Side-chain changes in a minibinder against a bacterial DUF2200 protein

The target is a bacterial protein containing a DUF2200 domain. Its binding site is largely helical, with nonpolar side chains bordered by charged ones.

Target sequence: MTKKPALYILKRKGFIEVKNMASTERVKQMKFETVYPLYLAKVEKKGRIKEELDEVLTWLTGYTNPSQLTGSLGQLIENQPFNDNAPLITGVICGVRVEEIEDNFMKKLRYMDKVVDELAKGKSVEKIKRSPL

The binder has 65 residues, forming two helices joined by a loop.

Starting sequence: SELEELREAFEELARDRDFLVPWMEWFPKAGGDGPPEFVKEFREMMKETERAYRELKRLLREASQ

Predicted complex (target, then binder):
Amino acid sequence: MTKKPALYILKRKGFIEVKNMASTERVKQMKFETVYPLYLAKVEKKGRIKEELDEVLTWLTGYTNPSQLTGSLGQLIENQPFNDNAPLITGVICGVRVEEIEDNFMKKLRYMDKVVDELAKGKSVEKIKRSPL
Amino acid sequence: SELEELREAFEELARDRDFLVPWMEWFPKAGGDGPPEFVKEFREMMKETERAYRELKRLLREASQ
């Protein structure tokens, strides 16, 4: 899969269509099981525990059980709505303000990164799990 | 035109690269904390993105002459 995008770009001048060239499309195909251990390592280095990580992630993604956090990132993010309060998540992550991201998939992935980052920086689970006033 | 299509493909790929680089750097270093599968998959994704970026940049220069 990953070898074809570069090949399509290289052949574009020769009347070959560009397909699957966006890194975003490959990110959607990445399995959450590949990303999760890095999230866990990030929060554990700061003294947080797996149960806290699982709680913020299930709250955010709308799943009820951590065992449901499986499959590709595209499936995880697009198969059901995130928590209704996810848009209350604001601030900088990975060099961008999360509320300013236009692409829905990218924004939701950065929501996941943001709550993990907040957990690693010591924010309480209750404050991470946004609720309206 | 074909040149406009190439420019649009280049800009799209540049935006995707701009997403991936900070994401990779935000994760813990791969040497002791990450699973080998993630490092391999991410490295391959970045390598292919960078290769495609260089080739599109070259094609854009050639088409502009």
């Amino acid at each position: 899969m990953t070898k074809k995008p570069a090949l399509y770009i290289l052949k574009r001048k020769g009347f070959i269509e560009v397909k699957n060239m966006a890194s975003t499309e490959r990110v959607k195909q990445m399995k959450f099981e590949t990303v999760y251990p890095l999230y866990l390592a990030k929060v554990e280095k700061k003294g947080r525990i797996k149960e806290e990580l699982d709680e913020v992630l299930t709250w955010l993604t709308g799943y009820t059980n951590p065992s449901q956090l499986t499959g590709s990132l595209g499936q995880l993010i697009e198969n059901q709505p995130f928590n209704d309060n996810a848009p209350l998540i604001t601030g900088v992550i990975c060099g961008v303000r999360v509320e300013e991201i236009e692409d829905n998939f990218m924004k939701k992935l950065r929501y996941m990164d943001k709550v993990v980052d907040e957990l690693a920086k010591g924010k309480s689970v209750e404050k991470i799990k946004r609720s309206p006033l | 035109s074909e040149l406009e299509e190439l420019r649009e493909a280049f800009e799209e790929l540049a935006r995707d690269r701009d997403f991936l680089v900070p994401w990779m750097e935000w994760f813990p270093k791969a040497g002791g904390d990450g699973p080998p599968e993630f490092v391999k998959e991410f490295r391959e994704m970045m390598k292919e993105t960078e290769r495609a970026y260089r080739e599109l940049k070259r094609l854009l220069r050639e088409a502009s002459q």

All structures and shifts in binding described here are computed, and none is confirmed by measurement.

At the start, the binder's first helix lays Phe19 against target Met106, Leu109 and Arg110, while its Trp23 and Trp26 hydrogen-bond to target Asp113 and Asp117, respectively. Phe27 in the binder's loop rests on target Leu38 and Tyr39, and Phe38 and Met45 of its second helix cover the surface around target Met30. This design serves as the first lead.

1. The modeled complex suggests that A52N leaves binding about the same as in the starting design. On the binder's second helix, Ala52 only grazes target Met21, whereas the longer, polar asparagine rests against target Val18. The new contact brings no evident advantage, and the change is not kept.

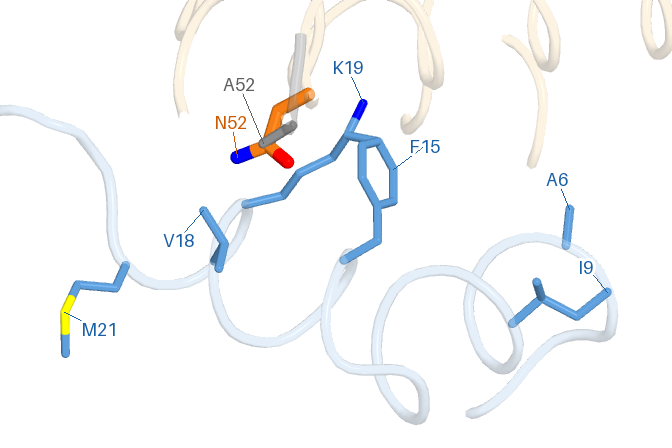
A52N near target Val18, Lys19 and Met21, with the old side chain in gray, the new one in orange and target residues in blue. Throughout, dashed lines are the polar contacts of just the one model drawn; the text goes by what most predictions agree on, which may be fewer bonds.

2. For E11R, E12F and P22S together, the predicted binding outlook is positive, and this design becomes the current lead. All three lie on the first helix. Position 11 has no steady target contact before or after. Glu12 only brushes target Ala22, but Phe12 lies against target Phe15, Lys19 and Ala22. Ser22 keeps proline's contact with target Cys94 and adds a hydrogen bond to target Arg110. The binder shifts, and its Phe19 loses a backbone hydrogen bond to that arginine. No single change can be credited.

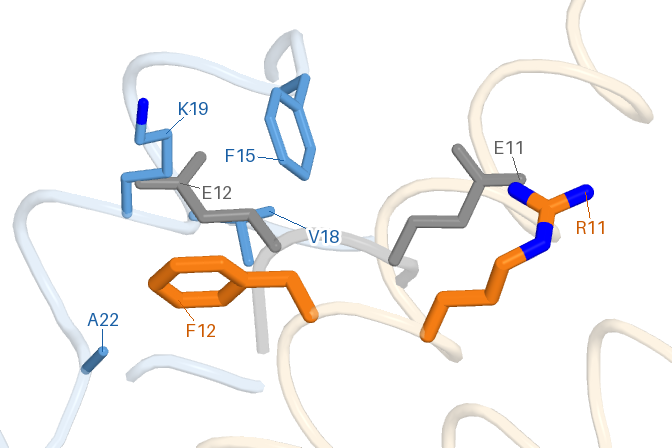
E12F and E11R, with target Phe15, Val18, Lys19 and Ala22.

3. Against the target, the F12L variant is predicted to perform on par with the current lead. Leucine holds none of the ring's contacts with target Phe15, Lys19 and Ala22, and the binder repositions. That aromatic packing therefore seems to contribute little, although Phe12 stays.

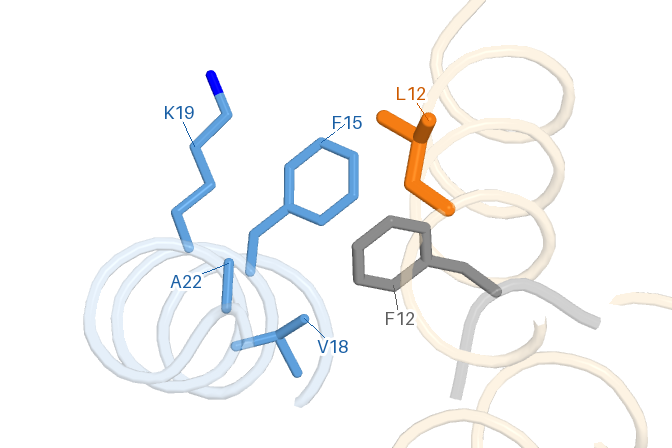
F12L, with target Phe15, Lys19 and Ala22.

4. Modeling suggests that A52V with L59Q does not appreciably alter binding. On the second helix, position 52 trades faint contact with target Ala6 and Leu10 for faint contact with Met21, and position 59 goes from skimming target Lys11 to skimming Phe15. Both appear peripheral, and neither change is adopted.

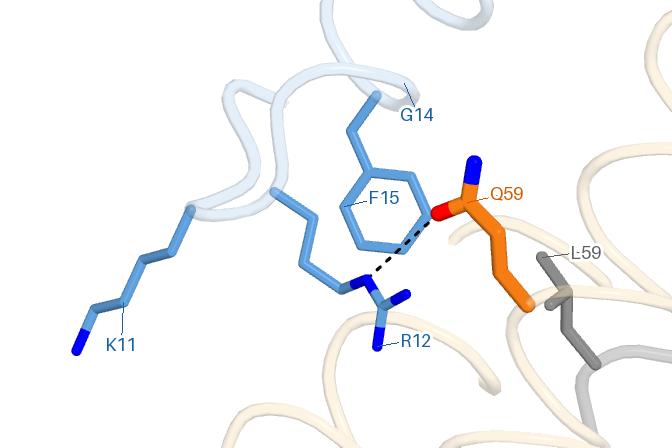
L59Q, with target Lys11, Arg12 and Phe15.

5. The computed outlook for L56A is neutral. Shortening this second-helix side chain removes its packing against target Leu10, and binder Phe12 also parts from target Phe15. These nonpolar contacts appear dispensable, and the current lead stands.

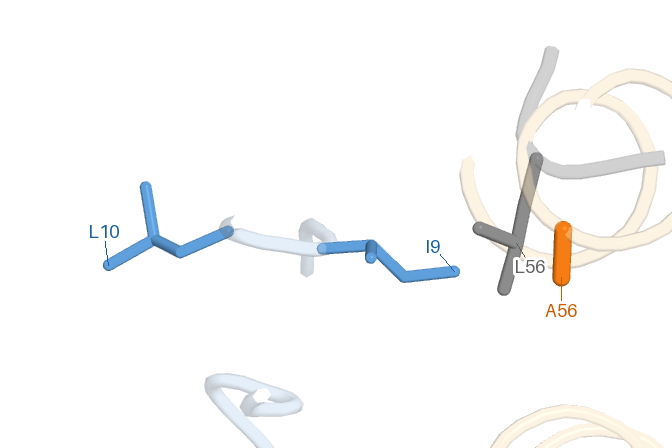
L56A, with target Ile9 and Leu10.

6. The variant carrying E5M, E8Q and F27Y is predicted to perform far worse than the current lead and is set aside. In the lead's first helix, Glu5 has no stable partner and Glu8 rests on target Phe15, while the loop's Phe27 sits among target Val35, Leu38 and Tyr39. The variant cannot be placed reliably on the target, so its contacts are unknown. A tyrosine hydroxyl might be poorly accommodated in that largely nonpolar patch, but the three effects cannot be separated.

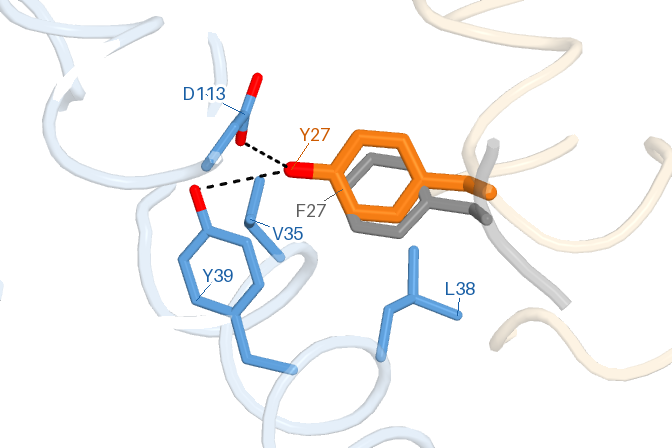
F27Y, with target Val35, Leu38, Tyr39 and Asp113.

7. The model suggests that A9L, W23R and P28A together greatly loosen binding, and the current lead is retained. In that lead, Ala9 lies against target Phe15 and Val18, and the loop's Pro28 grazes target Lys42. Binder Trp23 nestles against target Val27, Met30, Val35 and Leu109 while hydrogen-bonding to Asp113. No dependable arrangement emerges for the variant. Putting a charge among those nonpolar residues is a plausible cause, though the other changes may contribute.

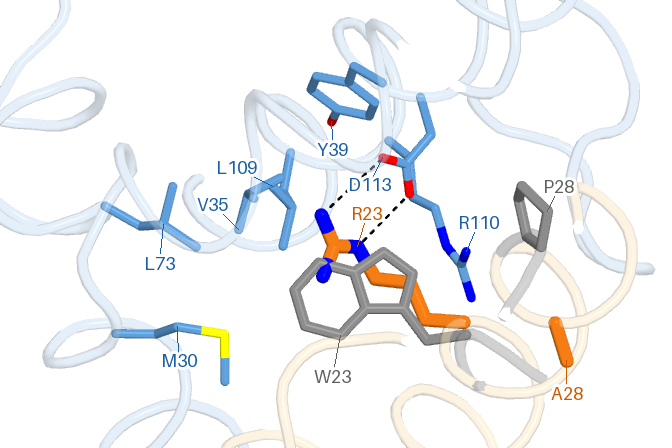
W23R and P28A, with target Met30, Val35, Leu109 and Asp113.

8. With A9F and W23V, the predicted outlook is strongly negative, and neither change is kept. The binder's position on the target becomes uncertain. Valine is nonpolar, but it is much smaller than tryptophan and its side chain cannot hydrogen-bond to target Asp113. Hydrophobicity alone may thus be insufficient at position 23, although a ring at position 9 could also crowd target Phe15 and Val18.

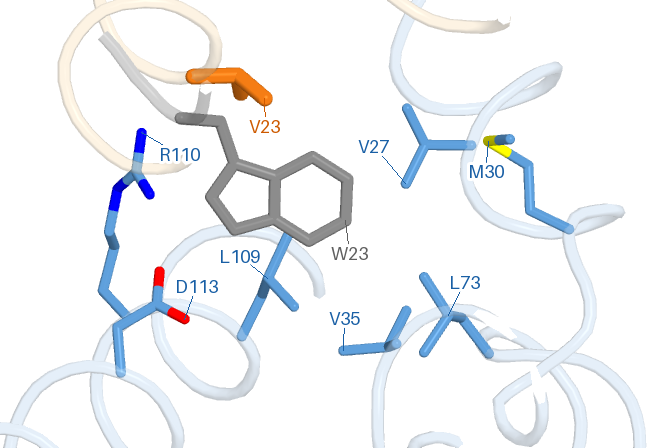
W23V, with target Val27, Val35, Leu109 and Asp113.

9. The design combining W23E, F27W and E55L is expected to fare far worse than the current lead and is dropped. It yields no trustworthy complex, so any explanation rests on the old contacts. Glutamate at position 23 would bring a negative charge near target Asp113, and tryptophan at 27 might overfill the space beside target Leu38 and Tyr39. The effect of replacing second-helix Glu55, which leans on target Leu7, is unresolved.

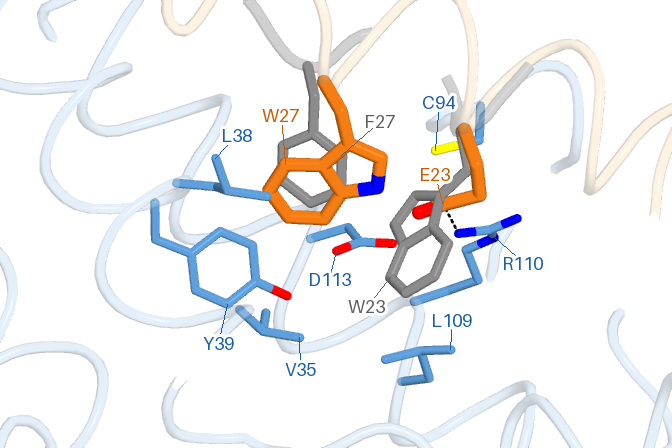
W23E and F27W, with target Val35, Leu38, Tyr39 and Asp113.

10. Modeling indicates that A9L, F12E and W23R loosen binding sharply relative to the current lead, which stays in place. The binder finds no well-defined position. Glutamate removes the ring that meets target Phe15, Lys19 and Ala22, although design 3 tolerates losing those contacts. Suspicion falls more on A9L and W23R, both shared with design 7, but this combination cannot distinguish them.

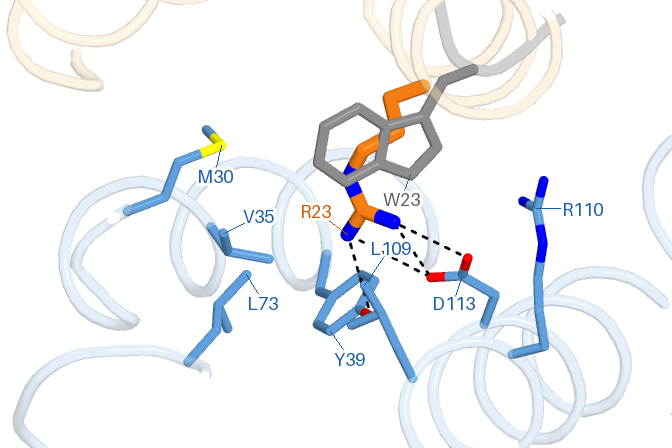
W23R, with target Met30, Val35, Arg110 and Asp113.

11. For L13A with M45I, the computed outlook is strongly positive, making this design the current lead. On the first helix, Leu13 meets target Val18, whereas the smaller Ala13 meets target Tyr8. On the second, Ile45 keeps methionine's contacts with target Ser23, Arg26 and Val27 and adds Met30. The binder resettles: its Arg15 reaches target Met106, its Thr49 hydrogen-bonds to target Ser23, and its Phe19 regains the backbone bond to target Arg110. Binder Glu8 and Phe12 leave target Phe15. Less bulk at 13 and a branched side chain at 45 may let the helices seat better, but their separate shares are unknown.

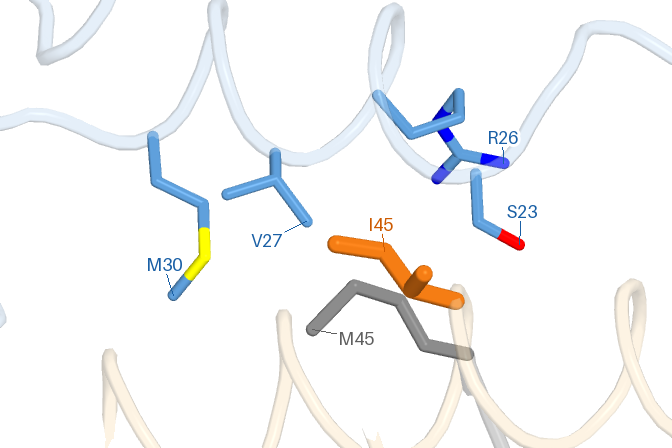
M45I, with target Ser23, Arg26, Val27 and Met30.

12. Against the target, the A9L variant is predicted to perform worse than the current lead. Binder Ala9 lightly touches target Tyr8 and Ile9, while leucine settles against target Phe15. The binder moves, bringing its Leu20 onto target Ser23 and its Leu56 onto target Val18, but its Thr49 loses the hydrogen bond to Ser23. The extra bulk may displace a more favorable arrangement despite the added packing, and Ala9 is retained.

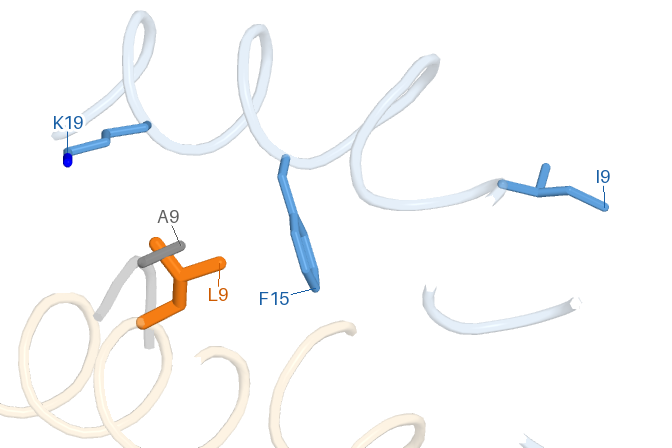
A9L, with target Ile9, Phe15 and Lys19.

13. The modeled complex suggests that A52N, now made in the current lead, has little effect on binding. Alanine contacts target Tyr8 and Asn20, and asparagine keeps only the latter. Binder Ile45 and Leu59 also lose touch with target Ser23 and Leu10, respectively. Position 52 again seems tolerant, and the change is not carried forward.

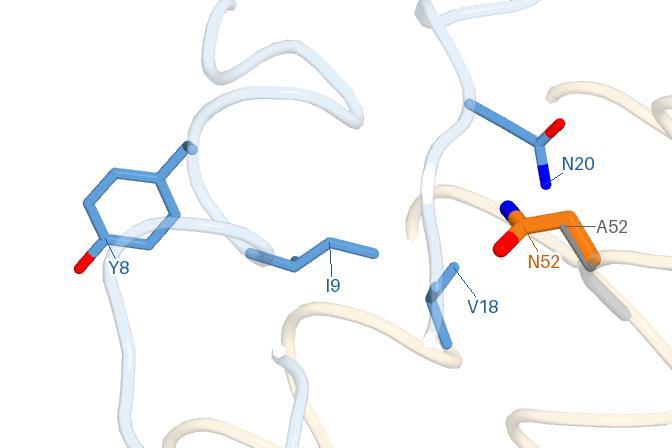
A52N, with target Tyr8, Ile9, Val18 and Asn20.

14. The predicted outlook for A9E, L20V and F27V is negative, so the current lead stands. Glu9 forms a salt bridge with target Arg12 and rests on Phe15, and Val20 on the first helix firms up a marginal contact with target Ser23 and Val27. In the binder's loop, valine keeps target Leu38 but loses the ring's reach to Val35 and Tyr39. As the binder shifts, its Arg15 pairs with target Glu102, while its Asp16 and Phe19 lose hydrogen bonds to target Ser23 and Arg110. The new salt bridges apparently fail to offset these losses, though no one change can be blamed.

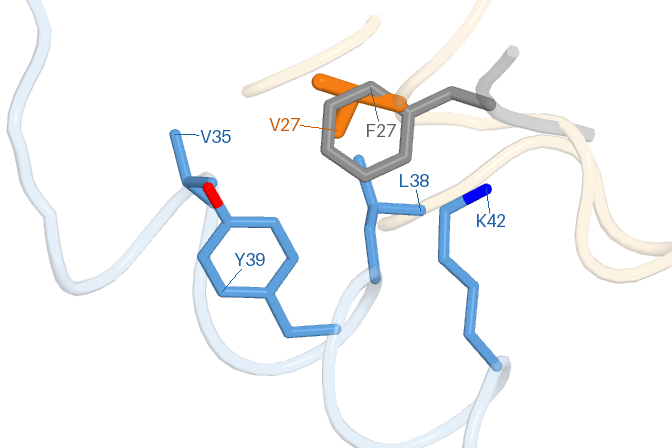
F27V, with target Val35, Leu38, Tyr39 and Lys42.

15. The variant with W23R alone is predicted to perform far worse than the current lead, and Trp23 is kept. Tryptophan fits against target Val27, Val35 and Leu109 and hydrogen-bonds to Asp113, whereas with arginine no credible complex is obtained. Arginine could in principle pair with the aspartate, but it probably cannot replace the broad nonpolar face of the indole. This change could by itself account for designs 7 and 10.

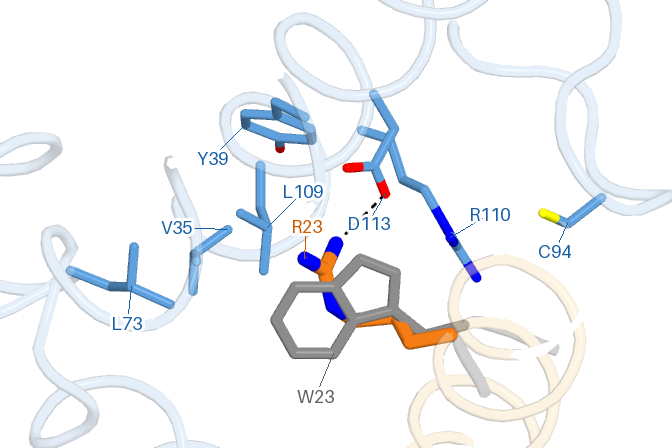
W23R, with target Val35, Tyr39, Leu109 and Asp113.

16. The model suggests that F12Y leaves binding essentially unchanged. Either ring lies against target Pro5, so the added hydroxyl seems to offer little. Elsewhere, binder Glu55 gains contact with target Ile16 and binder Leu59 loses target Leu10. The current lead keeps Phe12.

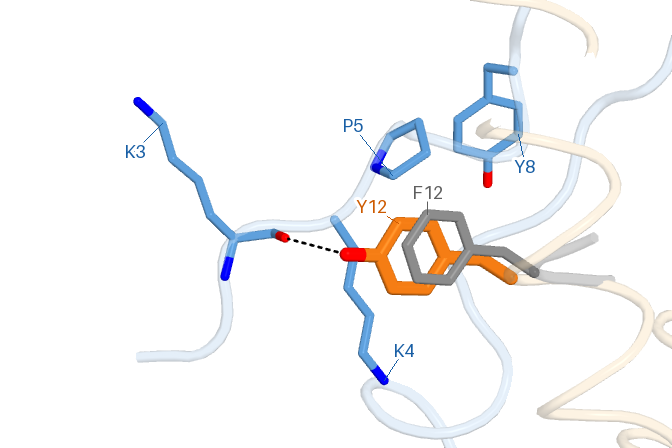
F12Y, with target Lys4, Pro5 and Tyr8.

17. For A30G, the computed binding outlook is positive, and the change is adopted. Neither alanine nor glycine at this loop position makes a lasting target contact, so direct contacts do not explain the gain. Nearby, binder Pro35 moves from target Leu38 to Thr34 and Pro37, while binder Ile45 and Leu59 release target Ser23 and Leu10. Glycine permits backbone angles that alanine disfavors and may let the loop settle more comfortably.

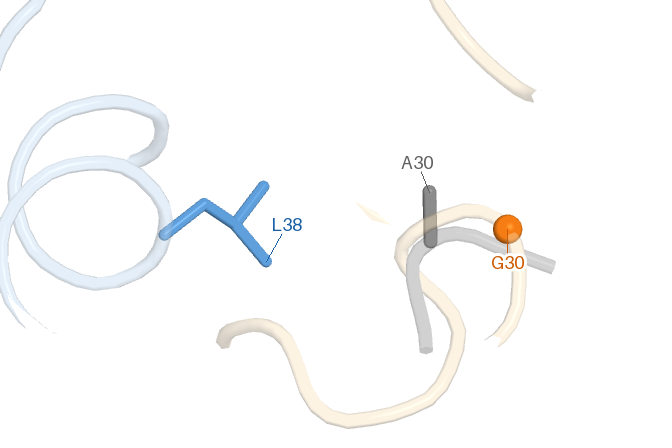
A30G, with target Leu38.

The best design overall is design 17, which carries E11R, E12F, L13A, P22S, A30G and M45I. It is predicted to bind far better than the starting design, and its interface is modeled with confidence.

Final sequence: SELEELREAFRFAARDRDFLVSWMEWFPKGGGDGPPEFVKEFREIMKETERAYRELKRLLREASQ

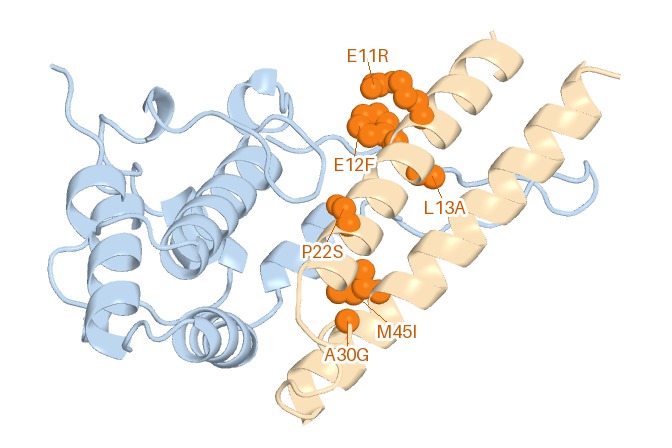
The whole final complex, with the target in pale blue, the binder in pale orange and side chains that differ from the start as orange spheres.

The predictions favor a binder with an aromatic core supported by hydrogen bonds. The clearest requirement is tryptophan at position 23, which combines nonpolar packing with a bond to target Asp113. Binder Phe19, Trp26 and Phe38 also pack extensively, although their importance is inferred from contacts alone. Phenylalanine appears preferable at 27, with the caveat that every replacement comes alongside other changes. Around this core, binder Asp16 and Thr49 hydrogen-bond to target Ser23, binder Ser22 bonds to target Arg110, and binder Glu48 forms a salt bridge with target Arg26.

The predictions also favor alanine at 13 together with isoleucine at 45, glycine at loop position 30, and a small residue at 9. Positions 12, 52, 56 and 59 tolerate some variation with little predicted effect. The changes to avoid are replacing Trp23, especially with a charged residue, and adding peripheral bulk or salt bridges at the cost of the hydrogen bonds that accompany the better-seated complex.